Side-chain replacements in a minibinder against a Paracoccus DUF2188 protein

Our target is a DUF2188 domain-containing protein from Paracoccus: MADKDRELIIEVCASGTEPAEWLVSGPKYEGEEITGGDVIRSTREAAIDEARHRATWVKKQPVRIEVAAGDGHDAEEWVEDTASS

Our starting design is a 92-residue minibinder: SERRERIRDRIEKAKGAENKEELSEELKELIEDVKELIEEVIEDNPQYNGDLAMVQSVQSMVEAGLLEKDEYENYIEALEDLLDELEAVLAA

The site centres on a target helix bearing His53, Arg54 and Trp57, with Lys59, Lys60 and Gln61 just beyond it and another loop around Ile34 nearby. The binder meets this surface with helix 3, helix 4 and the loop between them. Nobody has measured binding here; every structure and outcome comes from a computer prediction. We compare each variant with the parent sequence, meaning the best design so far.

1. We begin with Met61→Thr, Asp70→Glu and Asn74→Leu. As long as these are included together, the binder is predicted to fall far short of the parent sequence. On helix 4, the original Asn74 hydrogen-bonds to the target's Gln61 and to the backbone of its Lys59 and Lys60. A leucine side chain cannot make such bonds, which may matter, but the variant cannot be placed reliably and any of the replacements could be responsible.

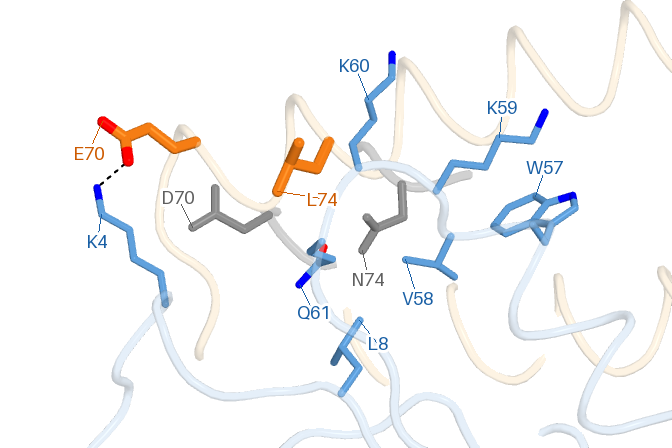
Asn74→Leu and Asp70→Glu, with old side chains in gray, new ones in orange, and target residues including Lys4, Lys59, Lys60 and Gln61 in blue. The close-ups each come from a single predicted structure, whose polar contacts are dashed; some don't hold up in repeat predictions, and the text doesn't count them.

2. Our note on Leu66→Tyr, Ala78→Phe and Leu79→Tyr is that they make the modelled binding far worse. In the parent sequence, Leu66 lies against target Ile34 and Thr35, while Ala78 and Leu79 touch target Trp57. Three new rings may crowd these surfaces, though we have no dependable structure to check.

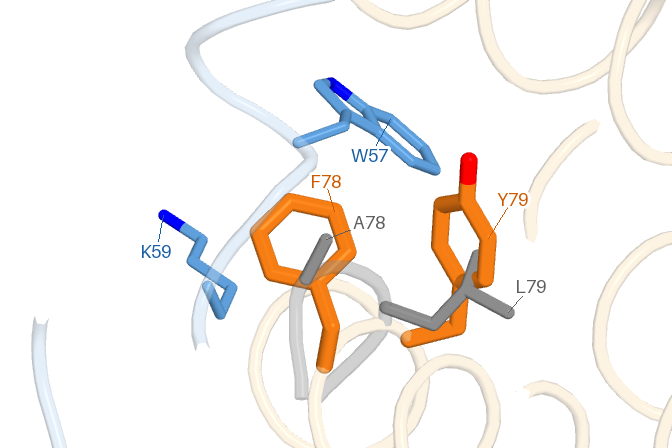
Ala78→Phe and Leu79→Tyr, overlaid on the parent pose beside target Trp57 and Lys59.

3. Met54→Phe versus the parent sequence: far weaker, by prediction. This helix 3 methionine nestles against target His53, Arg54 and Trp57, and with phenylalanine no clear binding mode emerges. A flexible chain probably fits among those residues in a way that a rigid ring cannot.

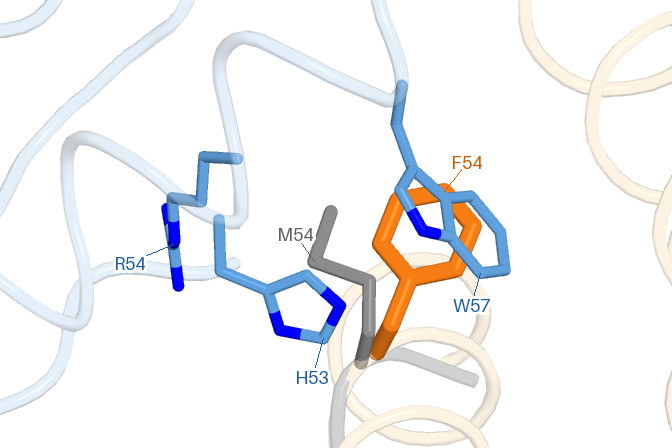
Met54→Phe, overlaid on the parent pose with target His53, Arg54 and Trp57.

4. The variant with Leu66→Pro and Glu71→Asp gives a large loss in predicted affinity. Proline in the binder's loop gives up leucine's contacts with target Ile34 and Thr35. Where Glu71 rests on target Leu8 and Tyr29, the shorter aspartate only grazes target Tyr29 and Gln61. Binder Tyr75 also leaves target Trp57, suggesting that the disturbance spreads along helix 4.

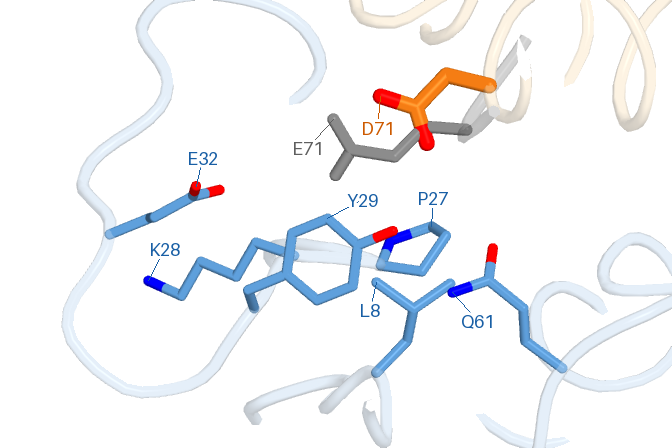
Glu71→Asp among target residues including Leu8, Tyr29, Glu32 and Gln61.

5. With Ser57→Gly, Ser60→Ala and Tyr75→Val in place, we expect the binder to trail the parent sequence by a wide margin. Binder Ser57 ordinarily hydrogen-bonds to target Arg54, and binder Tyr75 leans on target Trp57. The variant's position is uncertain; it may suffer from losing those side chains, or from glycine loosening helix 3.

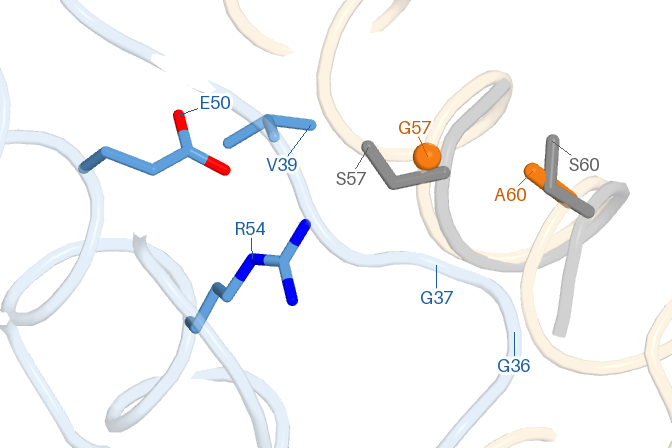
Ser57→Gly and Ser60→Ala, superimposed on the parent pose near target Gly36, Gly37 and Arg54.

6. Ala78→Ser makes the binder hold the target less well in the prediction. Alanine on helix 4 touches target Trp57 and Lys59. Serine stays against Trp57 and hydrogen-bonds to its backbone, but loses Lys59. In this setting, the new bond may not repay the cost of taking a hydroxyl out of water.

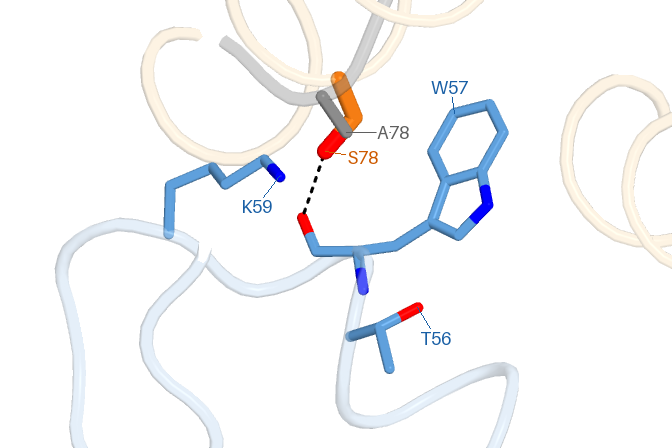
Ala78→Ser beside target Thr56, Trp57 and Lys59.

7. Gln56→Lys, Ser57→Asn and Leu79→Phe against the parent sequence: stronger, as computed. The binder shifts, and its position 57 trades a hydrogen bond with target Arg54 for contact with target Gly26 and a bond to the neighbouring Pro27 backbone. Binder Phe79 keeps leucine's contact with target Trp57, to which binder Asp51 now hydrogen-bonds, while Lys56 only skims the target. We cannot divide the credit, and all three replacements enter the parent sequence.

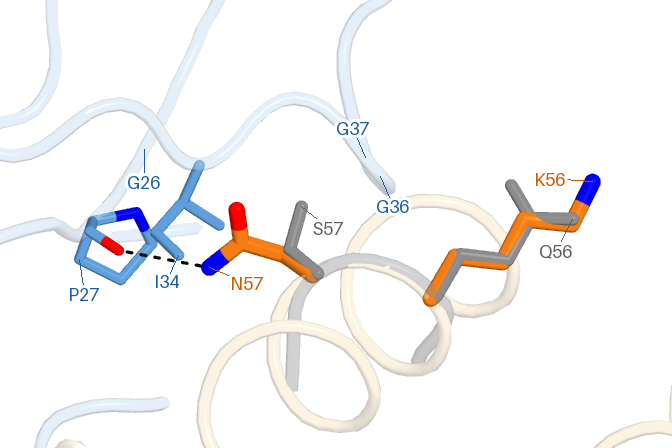
Ser57→Asn and Gln56→Lys near target Gly26, Pro27, Gly36 and Gly37, with the old binder laid onto the new pose.

8. Ala78→Ser, applied to this new parent sequence, leads to a large drop in predicted affinity. Alanine still sits against target Trp57, but the serine variant finds no convincing placement. The penalty is steeper than before, so the response to a hydroxyl here seems to depend on its surroundings.

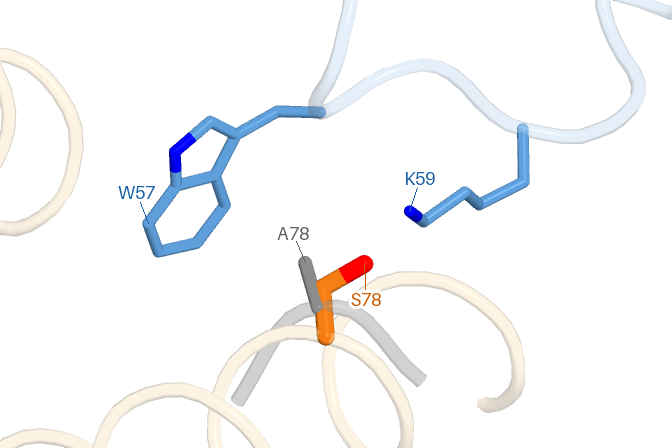
Ala78→Ser, superimposed on the parent pose next to target Trp57 and Lys59.

9. As long as it carries Lys56→Glu and Leu67→Phe, the binder is expected to underperform the parent sequence. Either residue at 56 just brushes target Gly36 and Gly37, and either at loop position 67 meets target Tyr29. Binder Asn74 loses its bond to the backbone of target Lys60, but the local contacts do not explain the decline.

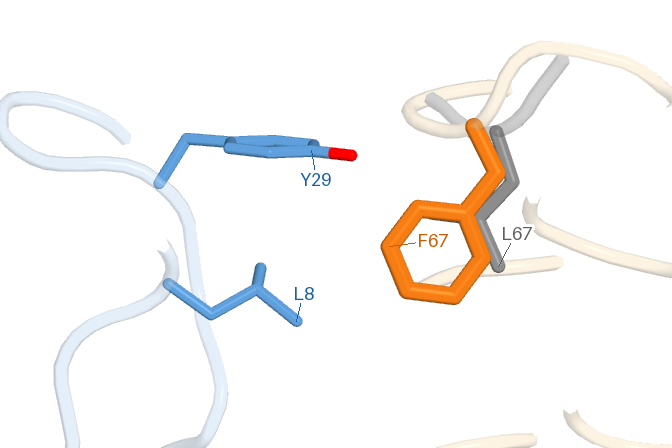
Leu67→Phe with target Leu8 and Tyr29.

10. For Ala53→Thr, Ala78→Phe and Asp81→Asn, our note reads: much poorer predicted binding. In the parent sequence, Ala53 lies at the fringe of the contact, Ala78 touches target Trp57, and Asp81 forms a salt bridge with target Lys59. Added bulk and lost charge are both plausible causes, with no trustworthy complex to separate them.

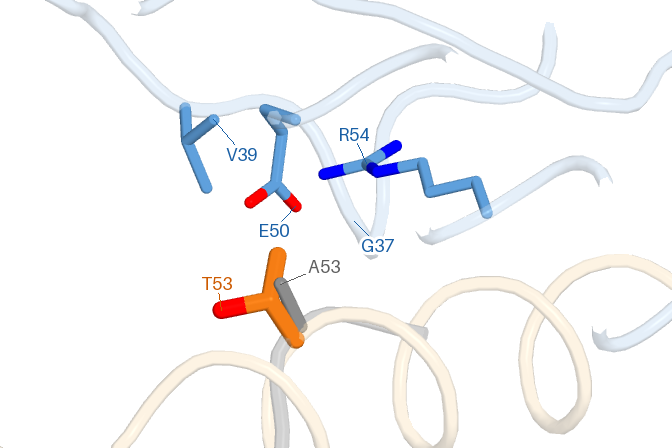
Ala53→Thr, overlaid on the parent pose among target Gly37, Val39, Glu50 and Arg54.

11. Gly50→Asn, Tyr75→Pro and Leu82→Arg versus the parent sequence: far weaker in the model. Binder Gly50 and Tyr75 make only glancing contacts beforehand, while Leu82 rests on target Trp57. The variant's arrangement is unresolved. Proline may disrupt helix 4, and arginine would put a charge where there was nonpolar packing.

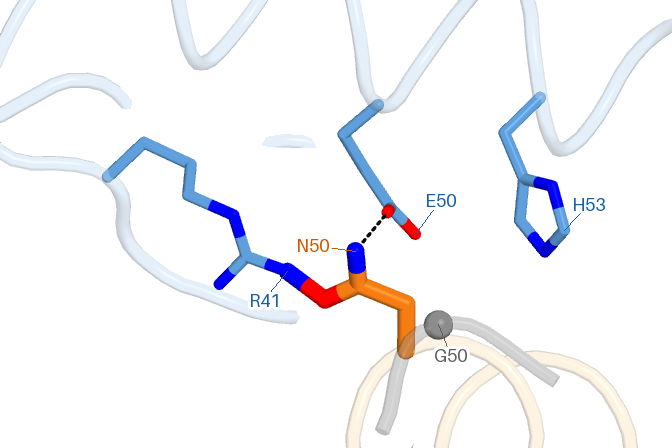
Gly50→Asn near target Arg41, Glu50 and His53.

12. The variant with Glu71→Gln, Glu77→Arg and Phe79→Trp brings a steep fall in predicted affinity. The binder's two glutamates form salt bridges with target Arg6 and Lys60, respectively, which neither replacement can preserve. Tryptophan may also be too large against target Trp57. With no settled pose for the variant, these remain possibilities.

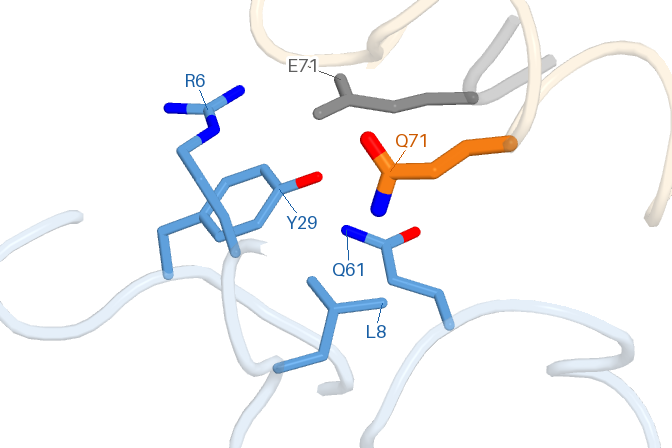
Glu71→Gln, laid onto the parent pose with target Arg6, Leu8, Tyr29 and Gln61.

13. With Asn57→Thr included, the binder is predicted to lag behind the parent sequence. Threonine hydrogen-bonds to the backbone of target Gly37, abandoning asparagine's contacts with target Gly26 and Pro27. Binder Leu66 also loses target Arg6 and Glu32. Asparagine's longer reach appears to suit this pose better, although both residues find a backbone partner.

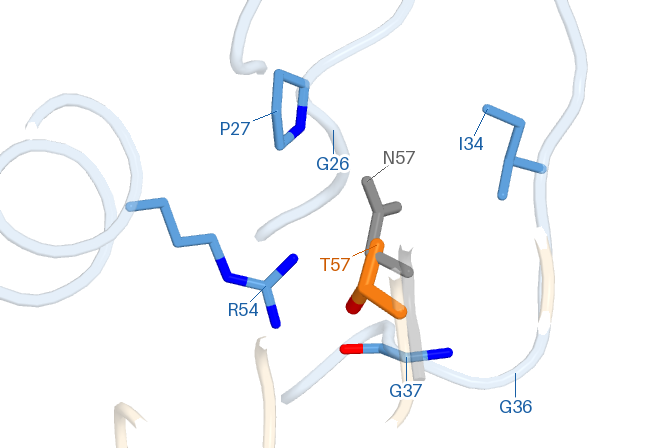
Asn57→Thr among target residues including Gly26, Pro27 and Gly37.

14. Gly50→Ser makes the design bind the target better, according to the prediction. Glycine on helix 3 hardly reaches target Glu50 and His53, whereas serine hydrogen-bonds to the first and lies against the second. A small polar side chain seems to fill unused space, though contacts also rearrange elsewhere, with bonds to target Arg6 lost. Ser50 joins the parent sequence.

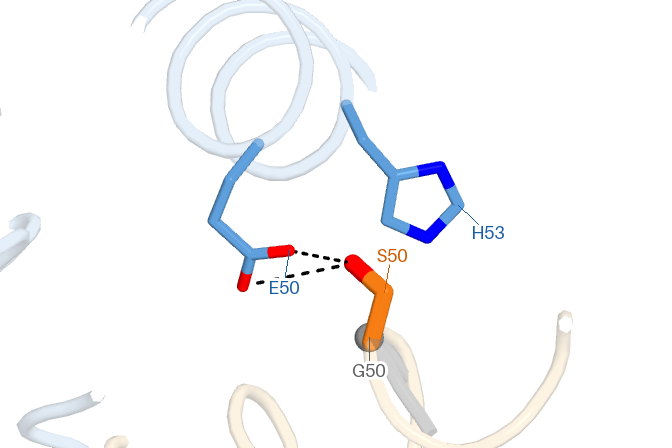
Gly50→Ser beside target Glu50 and His53.

15. Val58→Ile and Ala78→Ser compared with the parent sequence: stronger predicted binding. Binder Val58 has no lasting contact at this stage, but the larger isoleucine reaches target Trp57. Ser78 keeps alanine's contact with that tryptophan and bonds to its backbone. Since serine alone does harm in earlier backgrounds, binder Ile58 or Ser50 may accommodate it, or isoleucine may simply outweigh its cost. Both replacements carry forward.

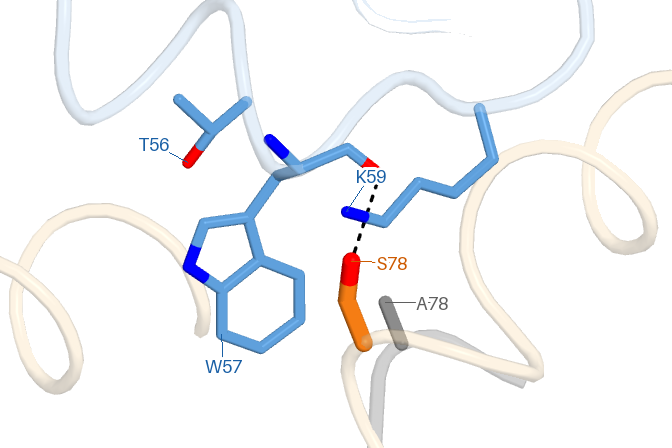
Ala78→Ser with target Thr56, Trp57 and Lys59.

16. The variant with Ala53→Gln, Val55→Trp and Tyr75→Ile shows a large loss of computed affinity. In the parent sequence, Val55 and Tyr75 both touch target Trp57, and Ala53 lightly meets the surface around target Val39. No reliable docking emerges; perhaps two larger side chains on helix 3 obstruct the approach, or the tyrosine ring is missed.

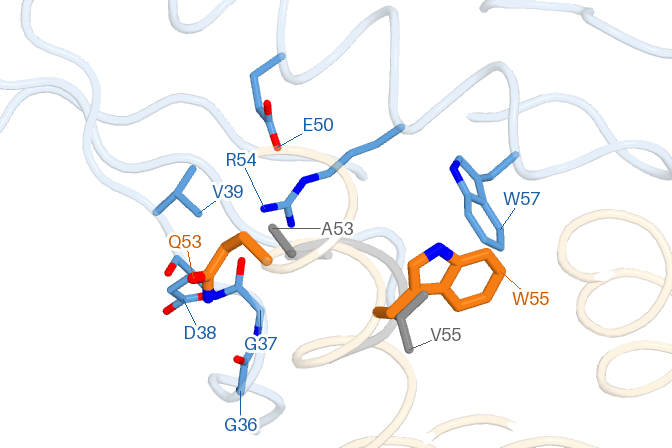
Ala53→Gln and Val55→Trp, overlaid on the parent pose near target Val39, Glu50, Arg54 and Trp57.

17. With Glu68→Asp included, the binder's predicted affinity tracks the parent sequence closely. The loop glutamate touches target Met1, while aspartate has no consistent partner. That contact at the chain's end probably contributes little, and we keep the parent sequence.

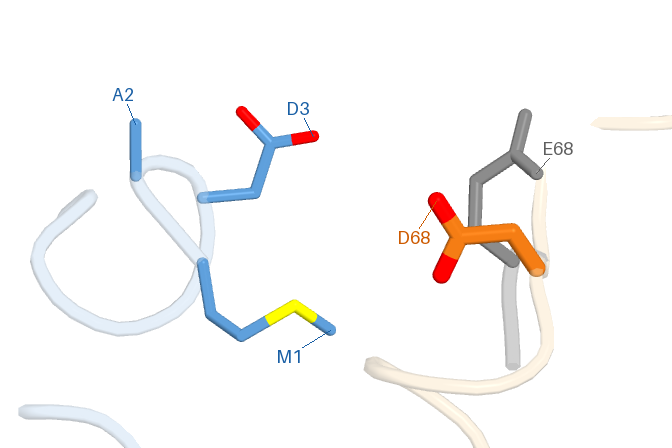
Glu68→Asp near target Met1, Ala2 and Asp3.

18. Our note on Phe79→Ala is that it worsens the modelled binding. Phenylalanine presses against target Trp57, which alanine scarcely reaches, and binder Tyr75 loses that residue too. New contacts elsewhere, including a salt bridge from binder Glu73 to target Lys60, apparently cannot make up for the missing nonpolar surface.

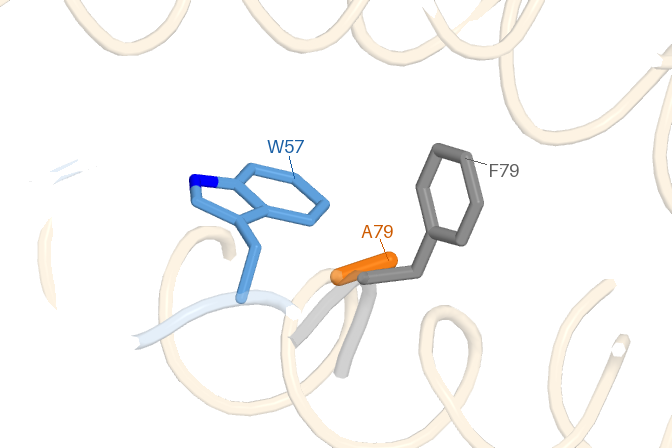
Phe79→Ala beside target Trp57.

19. Met54→Ala and Glu68→Ala versus the parent sequence: weaker, by prediction. Binder Met54 spans target Pro27, Arg54 and Trp57, and alanine retains only Trp57. Binder position 68 loses target Met1. Because that same loss is tolerated with aspartate, trimming the methionine is the likelier cause, though this pair does not isolate it.

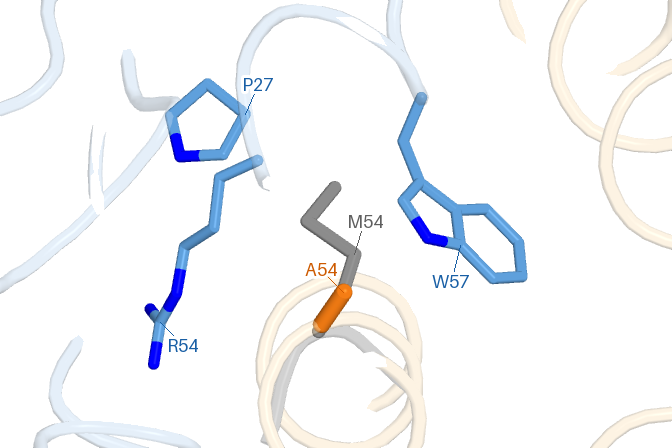
Met54→Ala with target Pro27, Arg54 and Trp57.

The best design overall is variant 15, predicted to bind far better than the start. It carries Gly50→Ser, Gln56→Lys, Ser57→Asn, Val58→Ile, Ala78→Ser and Leu79→Phe.

Here is its sequence: SERRERIRDRIEKAKGAENKEELSEELKELIEDVKELIEEVIEDNPQYNSDLAMVKNIQSMVEAGLLEKDEYENYIESFEDLLDELEAVLAA

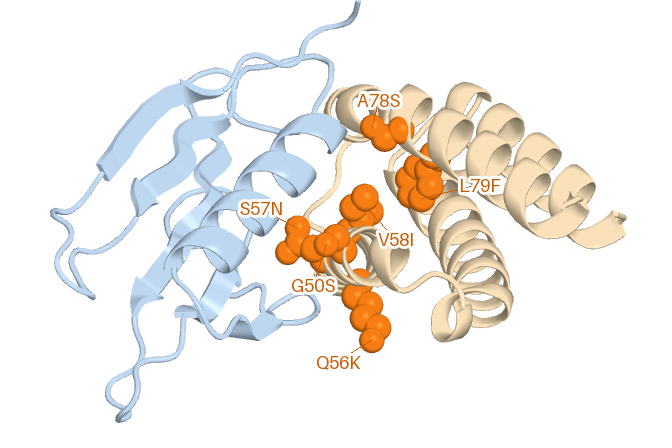
The whole final complex, with the target in pale blue, the binder in pale orange, and side chains that differ from the start as orange spheres.

So what does this target want? The predictions favor a close, mostly nonpolar fit around its Trp57, supplied by binder Met54, Val55, Ile58, Tyr75, Phe79 and Leu82. Single replacements support flexible methionine over phenylalanine at 54, and phenylalanine over alanine at 79. Position 78 stays small, with serine favored only in the design that also has Ser50 and Ile58.

Around that core, the predictions favor polar side chains of suitable reach. Binder Ser50 bonds to target Glu50, binder Asp51 to target His53 and Trp57, binder Asn57 to the target's Pro27 backbone, and binder Asn74 to the target's loop from Lys59 to Gln61. They argue against threonine at binder position 57. More tentatively, because the replacements come in groups, they also disfavor proline at 66 or 75, extra bulk at 53, 55 or 78, and removing helix 4's polar partners for the target's Lys59 and Lys60.